# Tuning an antibody against a nematode glutathione transferase

The starting design was an antibody Fv whose VH and VL chains sat against a charged, largely helical surface of glutathione transferase from Acrobeloides nanus. All structures and binding changes described here were computed, not measured.

Target sequence, possibly a single domain: MVLAGCSEEDKETCFKEKFMPAVEKTFPVLIRYLRESESGFFFKSGVSWVDFFIANKVLSLNGFHPELFEKYNELKEHCDRVHSLPQLKNYLEKREKTPF

Starting design: VH: QVQLTESGPGLVAPSQSLSITCTVSGFSLSTFQIHWVRQPPGKGLEWLVVILGYGETYYNSALKSRLSISKDNSKSQVFLKMNSLQTDDTAMYYCARESSFGYWGQGTTLTVSS VL: DIELTQSPATLSVTPGDSVSLSCRASQSVNDYLHWYQQKSHESPRLLIKYAKYPQSGIPSRFSGSGSGTDFTLSINSVETEDFGMYFCQQSNNYPLTFGGGTKLEIK

Predicted complex (target, then binder):
Amino acid sequence: MVLAGCSEEDKETCFKEKFMPAVEKTFPVLIRYLRESESGFFFKSGVSWVDFFIANKVLSLNGFHPELFEKYNELKEHCDRVHSLPQLKNYLEKREKTPF
Amino acid sequence: QVQLTESGPGLVAPSQSLSITCTVSGFSLSTFQIHWVRQPPGKGLEWLVVILGYGETYYNSALKSRLSISKDNSKSQVFLKMNSLQTDDTAMYYCARESSFGYWGQGTTLTVSS
Amino acid sequence: DIELTQSPATLSVTPGDSVSLSCRASQSVNDYLHWYQQKSHESPRLLIKYAKYPQSGIPSRFSGSGSGTDFTLSINSVETEDFGMYFCQQSNNYPLTFGGGTKLEIK
């Protein structure tokens, strides 16, 4: 909804007025959870679906607004960690070898 | 459970090279970064180098010309090499996981002496 | 390189006393400051990460505070097993650096 509302506005203005307040509320909380879990992932037990969900969002944001992750570097590190998982690497390597 | 274990030659002559290995278990080297830290006898801790999960490295510039780090993810091993050893390289050498060093190995002693 | 200065160099106390150990950085490290305990013949043990986050298994008498350049490790009611060396370490900038340490010893 928020990003859909940006189609009629300058993307820089929509980013600053609608998206950045949500980032500033949410990202410190995610970082606190990572620091508390001690696993490198959001749960103490290790990687789970939440990690893939957040890492995909951070990957997209880093592609469009890499400057965000100078301040929120721990989320970039988490994103890199998730995308380097052997389970995901094996899937990506197999997919690259098949035309489908 | 996360474990790190260092192994090395113990005693090495001056001007020769060091090769020490950190063997890890309980996590993937493709995912977590590994640091090397040393401690001379009776002295403080000195950070040497890191290798990131995807392979990028950063070196302590004071030692960069003599250090190299590499790893074999499939063997769960990280390798530290140091050339041109001197007696003041005598220290306990540790590997540790992540930049807030939550997990340390037991350390391996290097003595550089003739 | 960011220099970390720990004070005092030595702190002599009786079990049951409460103490504070100081770590000052030569420039801001934000909250990327971590505290370690090292007993004789042992590896360092992470106590507090990111200035104030205790590691699992660390007794509640250990706490951390501060941000930027001035950081404190507090130990409420020191126990006999707490004697040893304490180091601070920053991870804000490469190279990662450690303080020179504070020795906590029995009076």

Numbering is sequential along each chain and follows no antibody scheme. Antibody residues are marked VH or VL, and unmarked residues belong to the target.

VH gathered around target Arg81, with VH Glu98 forming a salt bridge and VH Thr31 and VH Phe32 packed alongside. VL covered Arg35, Glu38 and Glu74 with a mixture of tyrosines and other polar or charged side chains.

## Round 1

The first substitution, VH Tyr54Asp, replaced a CDR-H2 ring that rested against Asp80. It was predicted to diminish binding sharply and was dropped. The variant could not be placed reliably, but losing the ring probably cost packing, and the new carboxylate may have repelled Asp80.

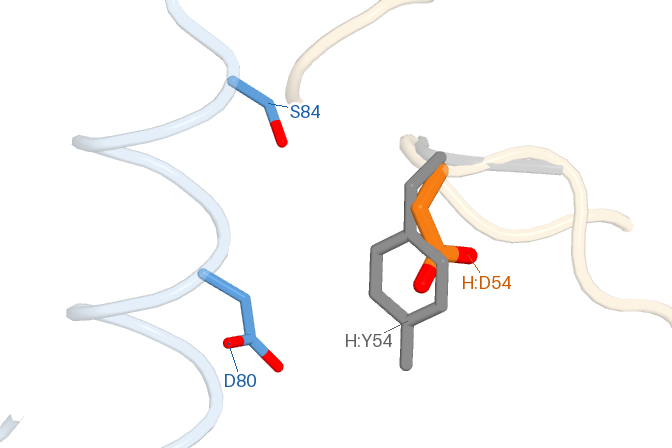
VH Tyr54Asp overlaid on the earlier pose near Asp80 and Ser84, with the old side chain gray, the new one orange and target residues blue. In every panel, a dashed line is a polar contact in that particular model; the text counts only contacts that most of the models share.

## Round 2

VH Arg97His was combined with VL Tyr53Ser/Ser56Ala. VH Arg97 had grazed Glu38 and Ser39, VL Tyr53 had lain across Arg32, Arg35 and Glu36, and VL Ser56 had hydrogen-bonded to Glu38.

Predicted binding was greatly reduced, so the starting design stayed. No dependable pose emerged. Removing a broad ring and a bonding hydroxyl could explain the loss, although the three effects cannot be separated.

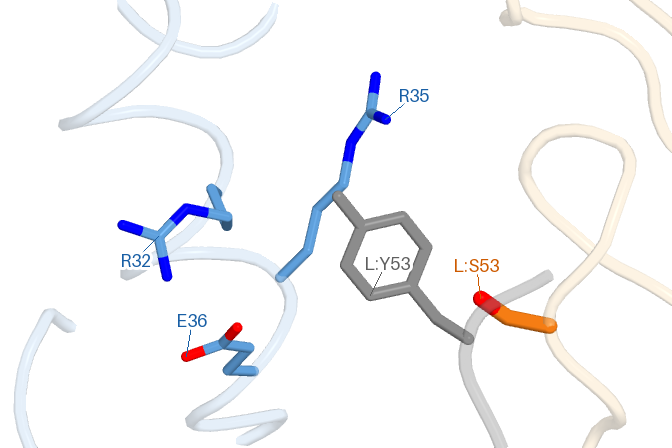
VL Tyr53Ser beside target Arg32, Arg35 and Glu36.

## Round 3

VL Tyr32Phe removed the hydroxyl from a CDR-L1 tyrosine that packed against Glu74 and hydrogen-bonded to it. The variant was expected to be a much weaker binder and was set aside. Its placement was uncertain, but because phenylalanine keeps the ring, the hydroxyl was probably what mattered.

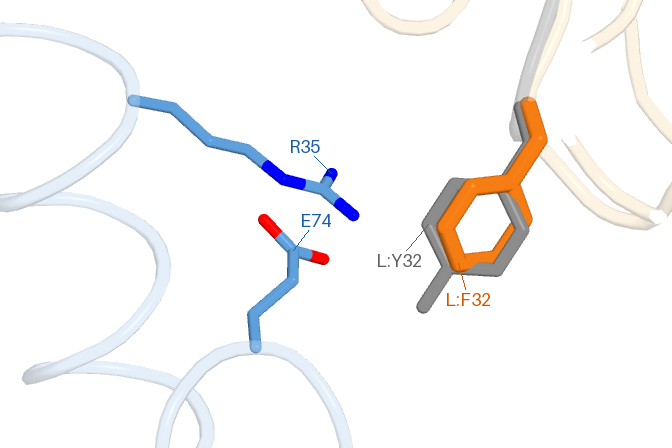
VL Tyr32Phe overlaid on the earlier pose near Arg35 and Glu74.

## Round 4

In CDR-H3, VH Glu98Tyr replaced the salt-bridge partner of Arg81. This was predicted to destabilize the complex severely and was not kept. With no reliable structure to inspect, the likeliest reason is that a bulky, neutral ring could not reproduce the charge pairing.

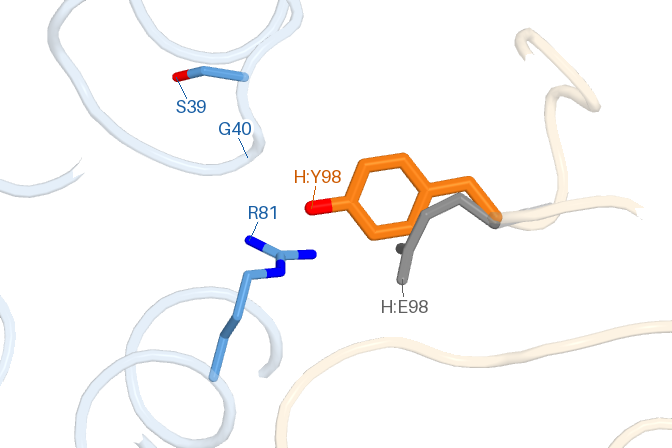
VH Glu98Tyr overlaid on the earlier pose near Ser39, Gly40 and Arg81.

## Round 5

VH Thr31Ile/Tyr103Phe came with VL Lys49Arg. VH Thr31 had leaned on Arg81, and VH Tyr103 had brushed Glu38. The framework residue VL Lys49 had formed a salt bridge with Glu38 and a hydrogen bond to the Arg35 backbone.

The set was predicted to be highly damaging and was discarded. Its contacts could not be established, and no single substitution can be blamed.

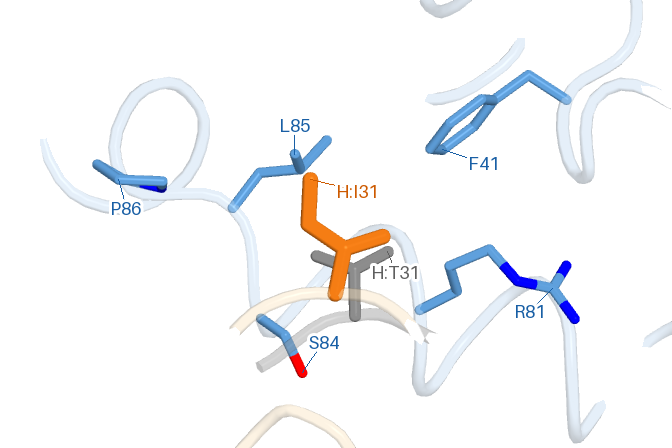
VH Thr31Ile among target Phe41, Arg81, Ser84, Leu85 and Pro86.

## Round 6

VH Thr31Asn changed only the CDR-H1 threonine lying against Arg81. Predicted binding was steeply reduced, and threonine stayed. The pose was unresolved, but polarity alone seemed insufficient here, and the site may favor threonine's particular combination of compact shape and hydroxyl.

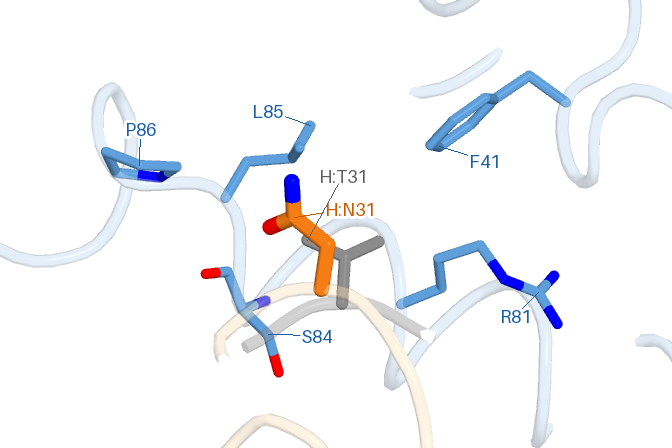
VH Thr31Asn among target Phe41, Arg81, Ser84, Leu85 and Pro86.

## Round 7

VL Asp31Ser replaced the CDR-L1 aspartate paired with Arg35. It was predicted to diminish binding greatly, leaving the starting design as the best design so far. No trustworthy pose was obtained, but loss of the salt bridge is the simplest explanation.

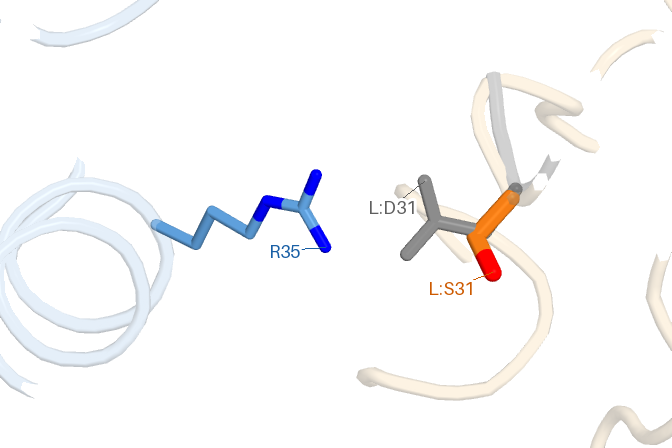
VL Asp31Ser overlaid on the earlier pose near Arg35.

## Round 8

VL Lys52Ser/Gln55Leu altered CDR-L2, where the lysine had made no lasting target contact and the glutamine had only skimmed Glu38. The pair was predicted to boost binding and was carried forward.

VL Leu55 packed against Glu38, and VL Tyr50 gained a hydrogen bond to Glu74. VL Lys49 settled against Arg35 but lost its salt bridge to Glu38, while VH Phe32 lost contact with Ser39 and Gly40. A closer VL fit may have outweighed these losses, though neither substitution was tested alone.

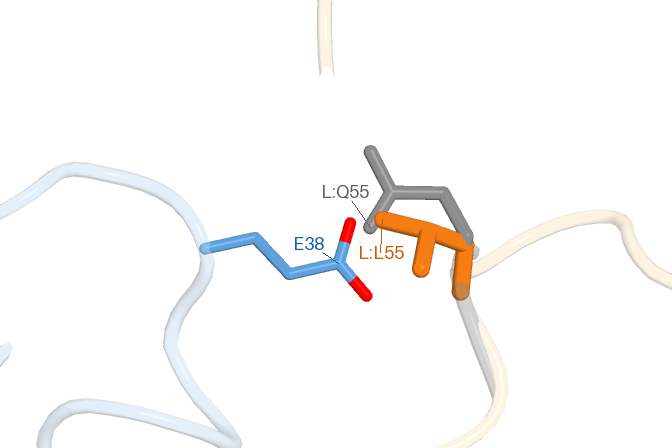
VL Gln55Leu beside target Glu38.

## Round 9

VH Thr31Val/Glu98Asn and VL Tyr53Phe changed two partners of Arg81 and the ring spanning Arg32, Arg35 and Glu36. The variant was expected to be a far weaker binder than the round 8 design and was dropped. It could not be positioned with confidence. Losing the charge at VH position 98 is a plausible contributor, as in round 4, but two hydroxyls disappeared as well.

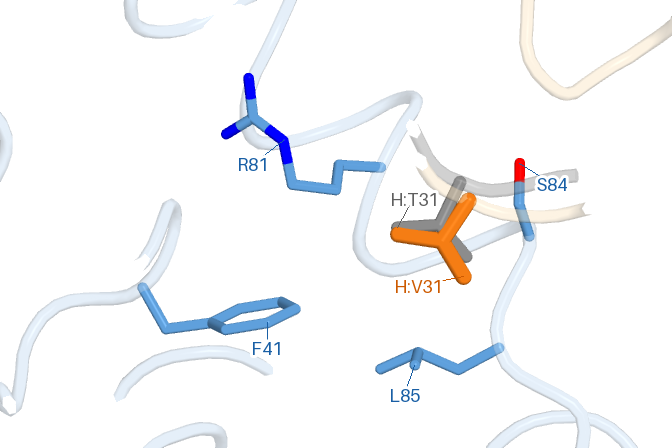
VH Thr31Val among target Phe41, Arg81, Ser84 and Leu85.

## Round 10

VH Ser99Arg lengthened a CDR-H3 residue that had no consistent contact with the target. It was predicted to stabilize the complex and became part of the best design so far.

The arginine formed a salt bridge with Glu77 and a hydrogen bond to Asn73, and VL Tyr32 also gained a hydrogen bond to Asn73. The long, positive side chain apparently reached an acidic site that serine had left unused.

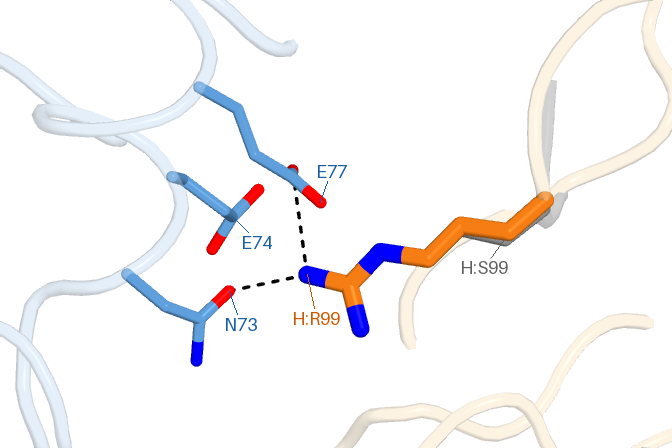
VH Ser99Arg near target Asn73, Glu74 and Glu77.

## Round 11

VH Glu98Asp shortened the acid paired with Arg81, while VL Leu55Asn replaced the leucine resting on Glu38. Together they were predicted to be very damaging, so the round 10 design stood.

VH Asp98 held no persistent contact, and VL Asn55 scarcely reached Glu38. Other contacts shifted: VL Lys49 regained its salt bridge, for example, while VL Tyr50 lost its hydrogen bond. The aspartate's lost pairing suggests that reach matters as well as charge, although reduced packing on Glu38 may share the blame.

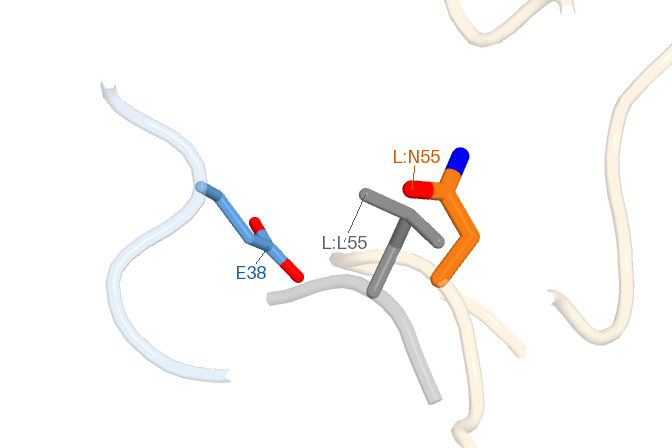
VL Leu55Asn beside target Glu38.

## Round 12

VH Thr31Tyr enlarged a residue packed against Arg81, and VL Asp31Asn neutralized the partner of Arg35. Predicted binding was heavily reduced, and neither was kept. In the absence of a credible pose, crowding by tyrosine and a lost salt bridge both remain possible causes.

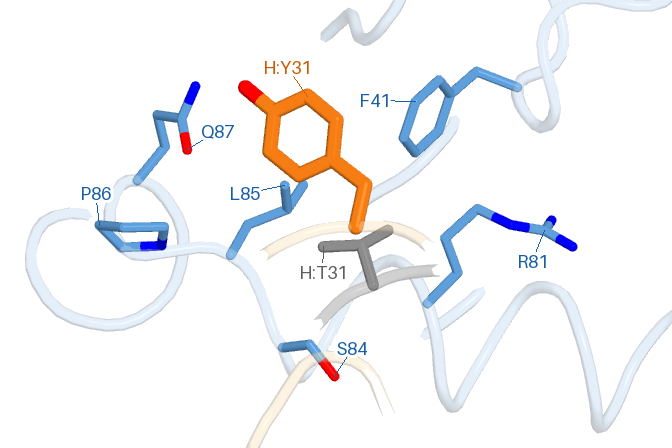
VH Thr31Tyr among target Phe41, Arg81, Ser84, Leu85, Pro86 and Gln87.

## Round 13

VH Gln33Asn/Leu52Lys was combined with VL Val29Ile. VH Gln33 had lightly touched Glu77, and the other two had made no sustained target contact. The combination was predicted to be advantageous, and all three were carried forward.

None of the new side chains engaged the target steadily, so the contacts do not explain this result.

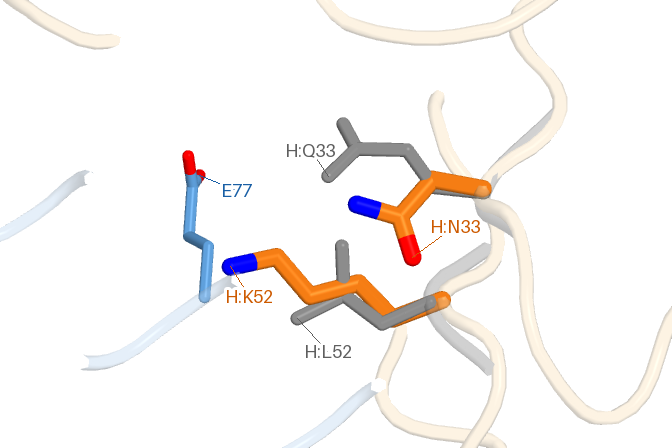
VH Gln33Asn/Leu52Lys shown with target Glu77.

## Round 14

VH Tyr54Ile and VL Tyr32Lys/Tyr53Thr replaced three tyrosines. By now VH Tyr54 lay against Asp80 and Ser84 and hydrogen-bonded to the Asp80 backbone. VL Tyr32 hydrogen-bonded to Asn73 and packed against it and Glu74, while VL Tyr53 still covered Arg32, Arg35 and Glu36.

The substitutions were predicted to destabilize the complex greatly and were discarded. VH Ile54 kept only the packing on Asp80, and VL Thr53 had no stable contact. VL Lys32 sat near the similarly charged Arg35, as did VH Glu98 near Glu77. Lost aromatic surface and charge repulsion probably both contributed.

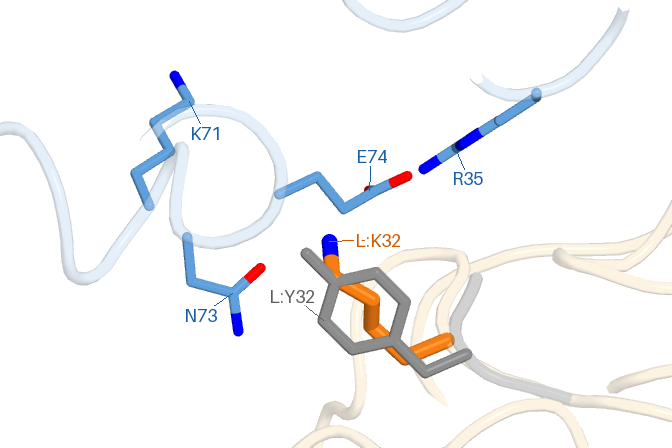
VL Tyr32Lys near target Arg35, Lys71, Asn73 and Glu74.

## Round 15

VH Arg99Ser removed the arginine engaging Asn73 and Glu77, and VL Asp31Asn removed the charge facing Arg35. The variant was expected to be a much weaker binder and was not retained. Its pose was unreliable, but a penalty for losing two salt bridges would agree with rounds 7 and 10.

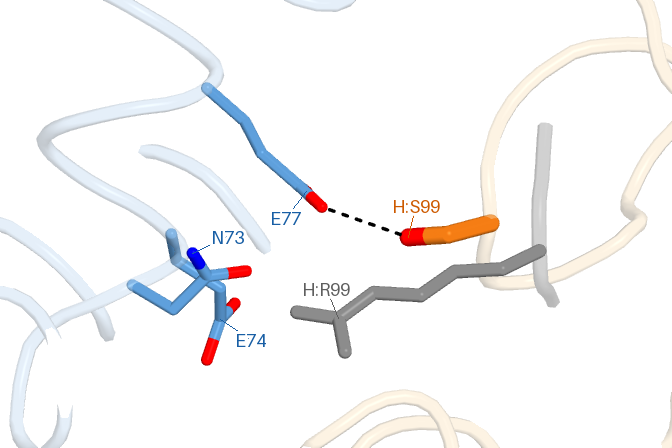
VH Arg99Ser near target Asn73, Glu74 and Glu77.

## The final design

The best design overall came from round 13 and carried VH Gln33Asn/Leu52Lys/Ser99Arg and VL Val29Ile/Lys52Ser/Gln55Leu. Its predicted binding was greatly improved over the start, and its interface was modelled with confidence.

Final design: VH: QVQLTESGPGLVAPSQSLSITCTVSGFSLSTFNIHWVRQPPGKGLEWLVVIKGYGETYYNSALKSRLSISKDNSKSQVFLKMNSLQTDDTAMYYCARERSFGYWGQGTTLTVSS VL: DIELTQSPATLSVTPGDSVSLSCRASQSINDYLHWYQQKSHESPRLLIKYASYPLSGIPSRFSGSGSGTDFTLSINSVETEDFGMYFCQQSNNYPLTFGGGTKLEIK

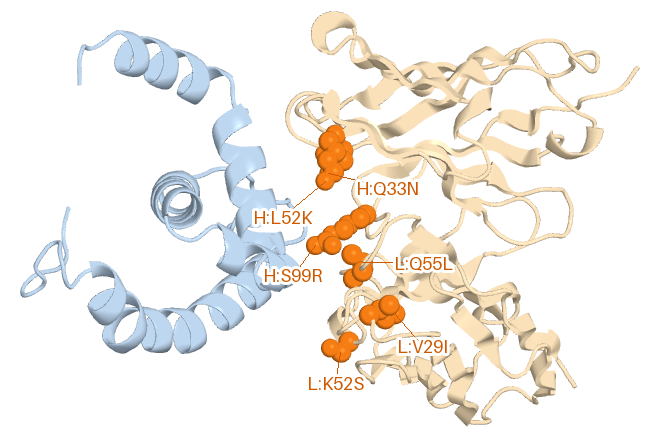
The whole final complex, with the target pale blue, the antibody pale orange and side chains that differ from the start as orange spheres.

## What this target wants from a binder

The predictions favored complementary charges with enough reach: VH Glu98 for Arg81, VH Arg99 for Glu77 and VL Asp31 for Arg35. They also favored a compact threonine at VH 31 against Arg81, a tyrosine ring at VH 54 against Asp80, and a tyrosine with its hydroxyl at VL 32 beside Asn73 and Glu74. Each of these preferences was supported by a substitution made alone.

Evidence for an aromatic VL Tyr53 across Arg32, Arg35 and Glu36, and for a nonpolar VL Leu55 and hydrogen-bonding VL Ser56 at Glu38, came from combined substitutions and is less certain.

The predictions argued against neutralizing or shortening salt-bridge partners, trimming interface tyrosines and bringing like charges together. They favored keeping established contacts and varying nearby positions that had little contact to lose.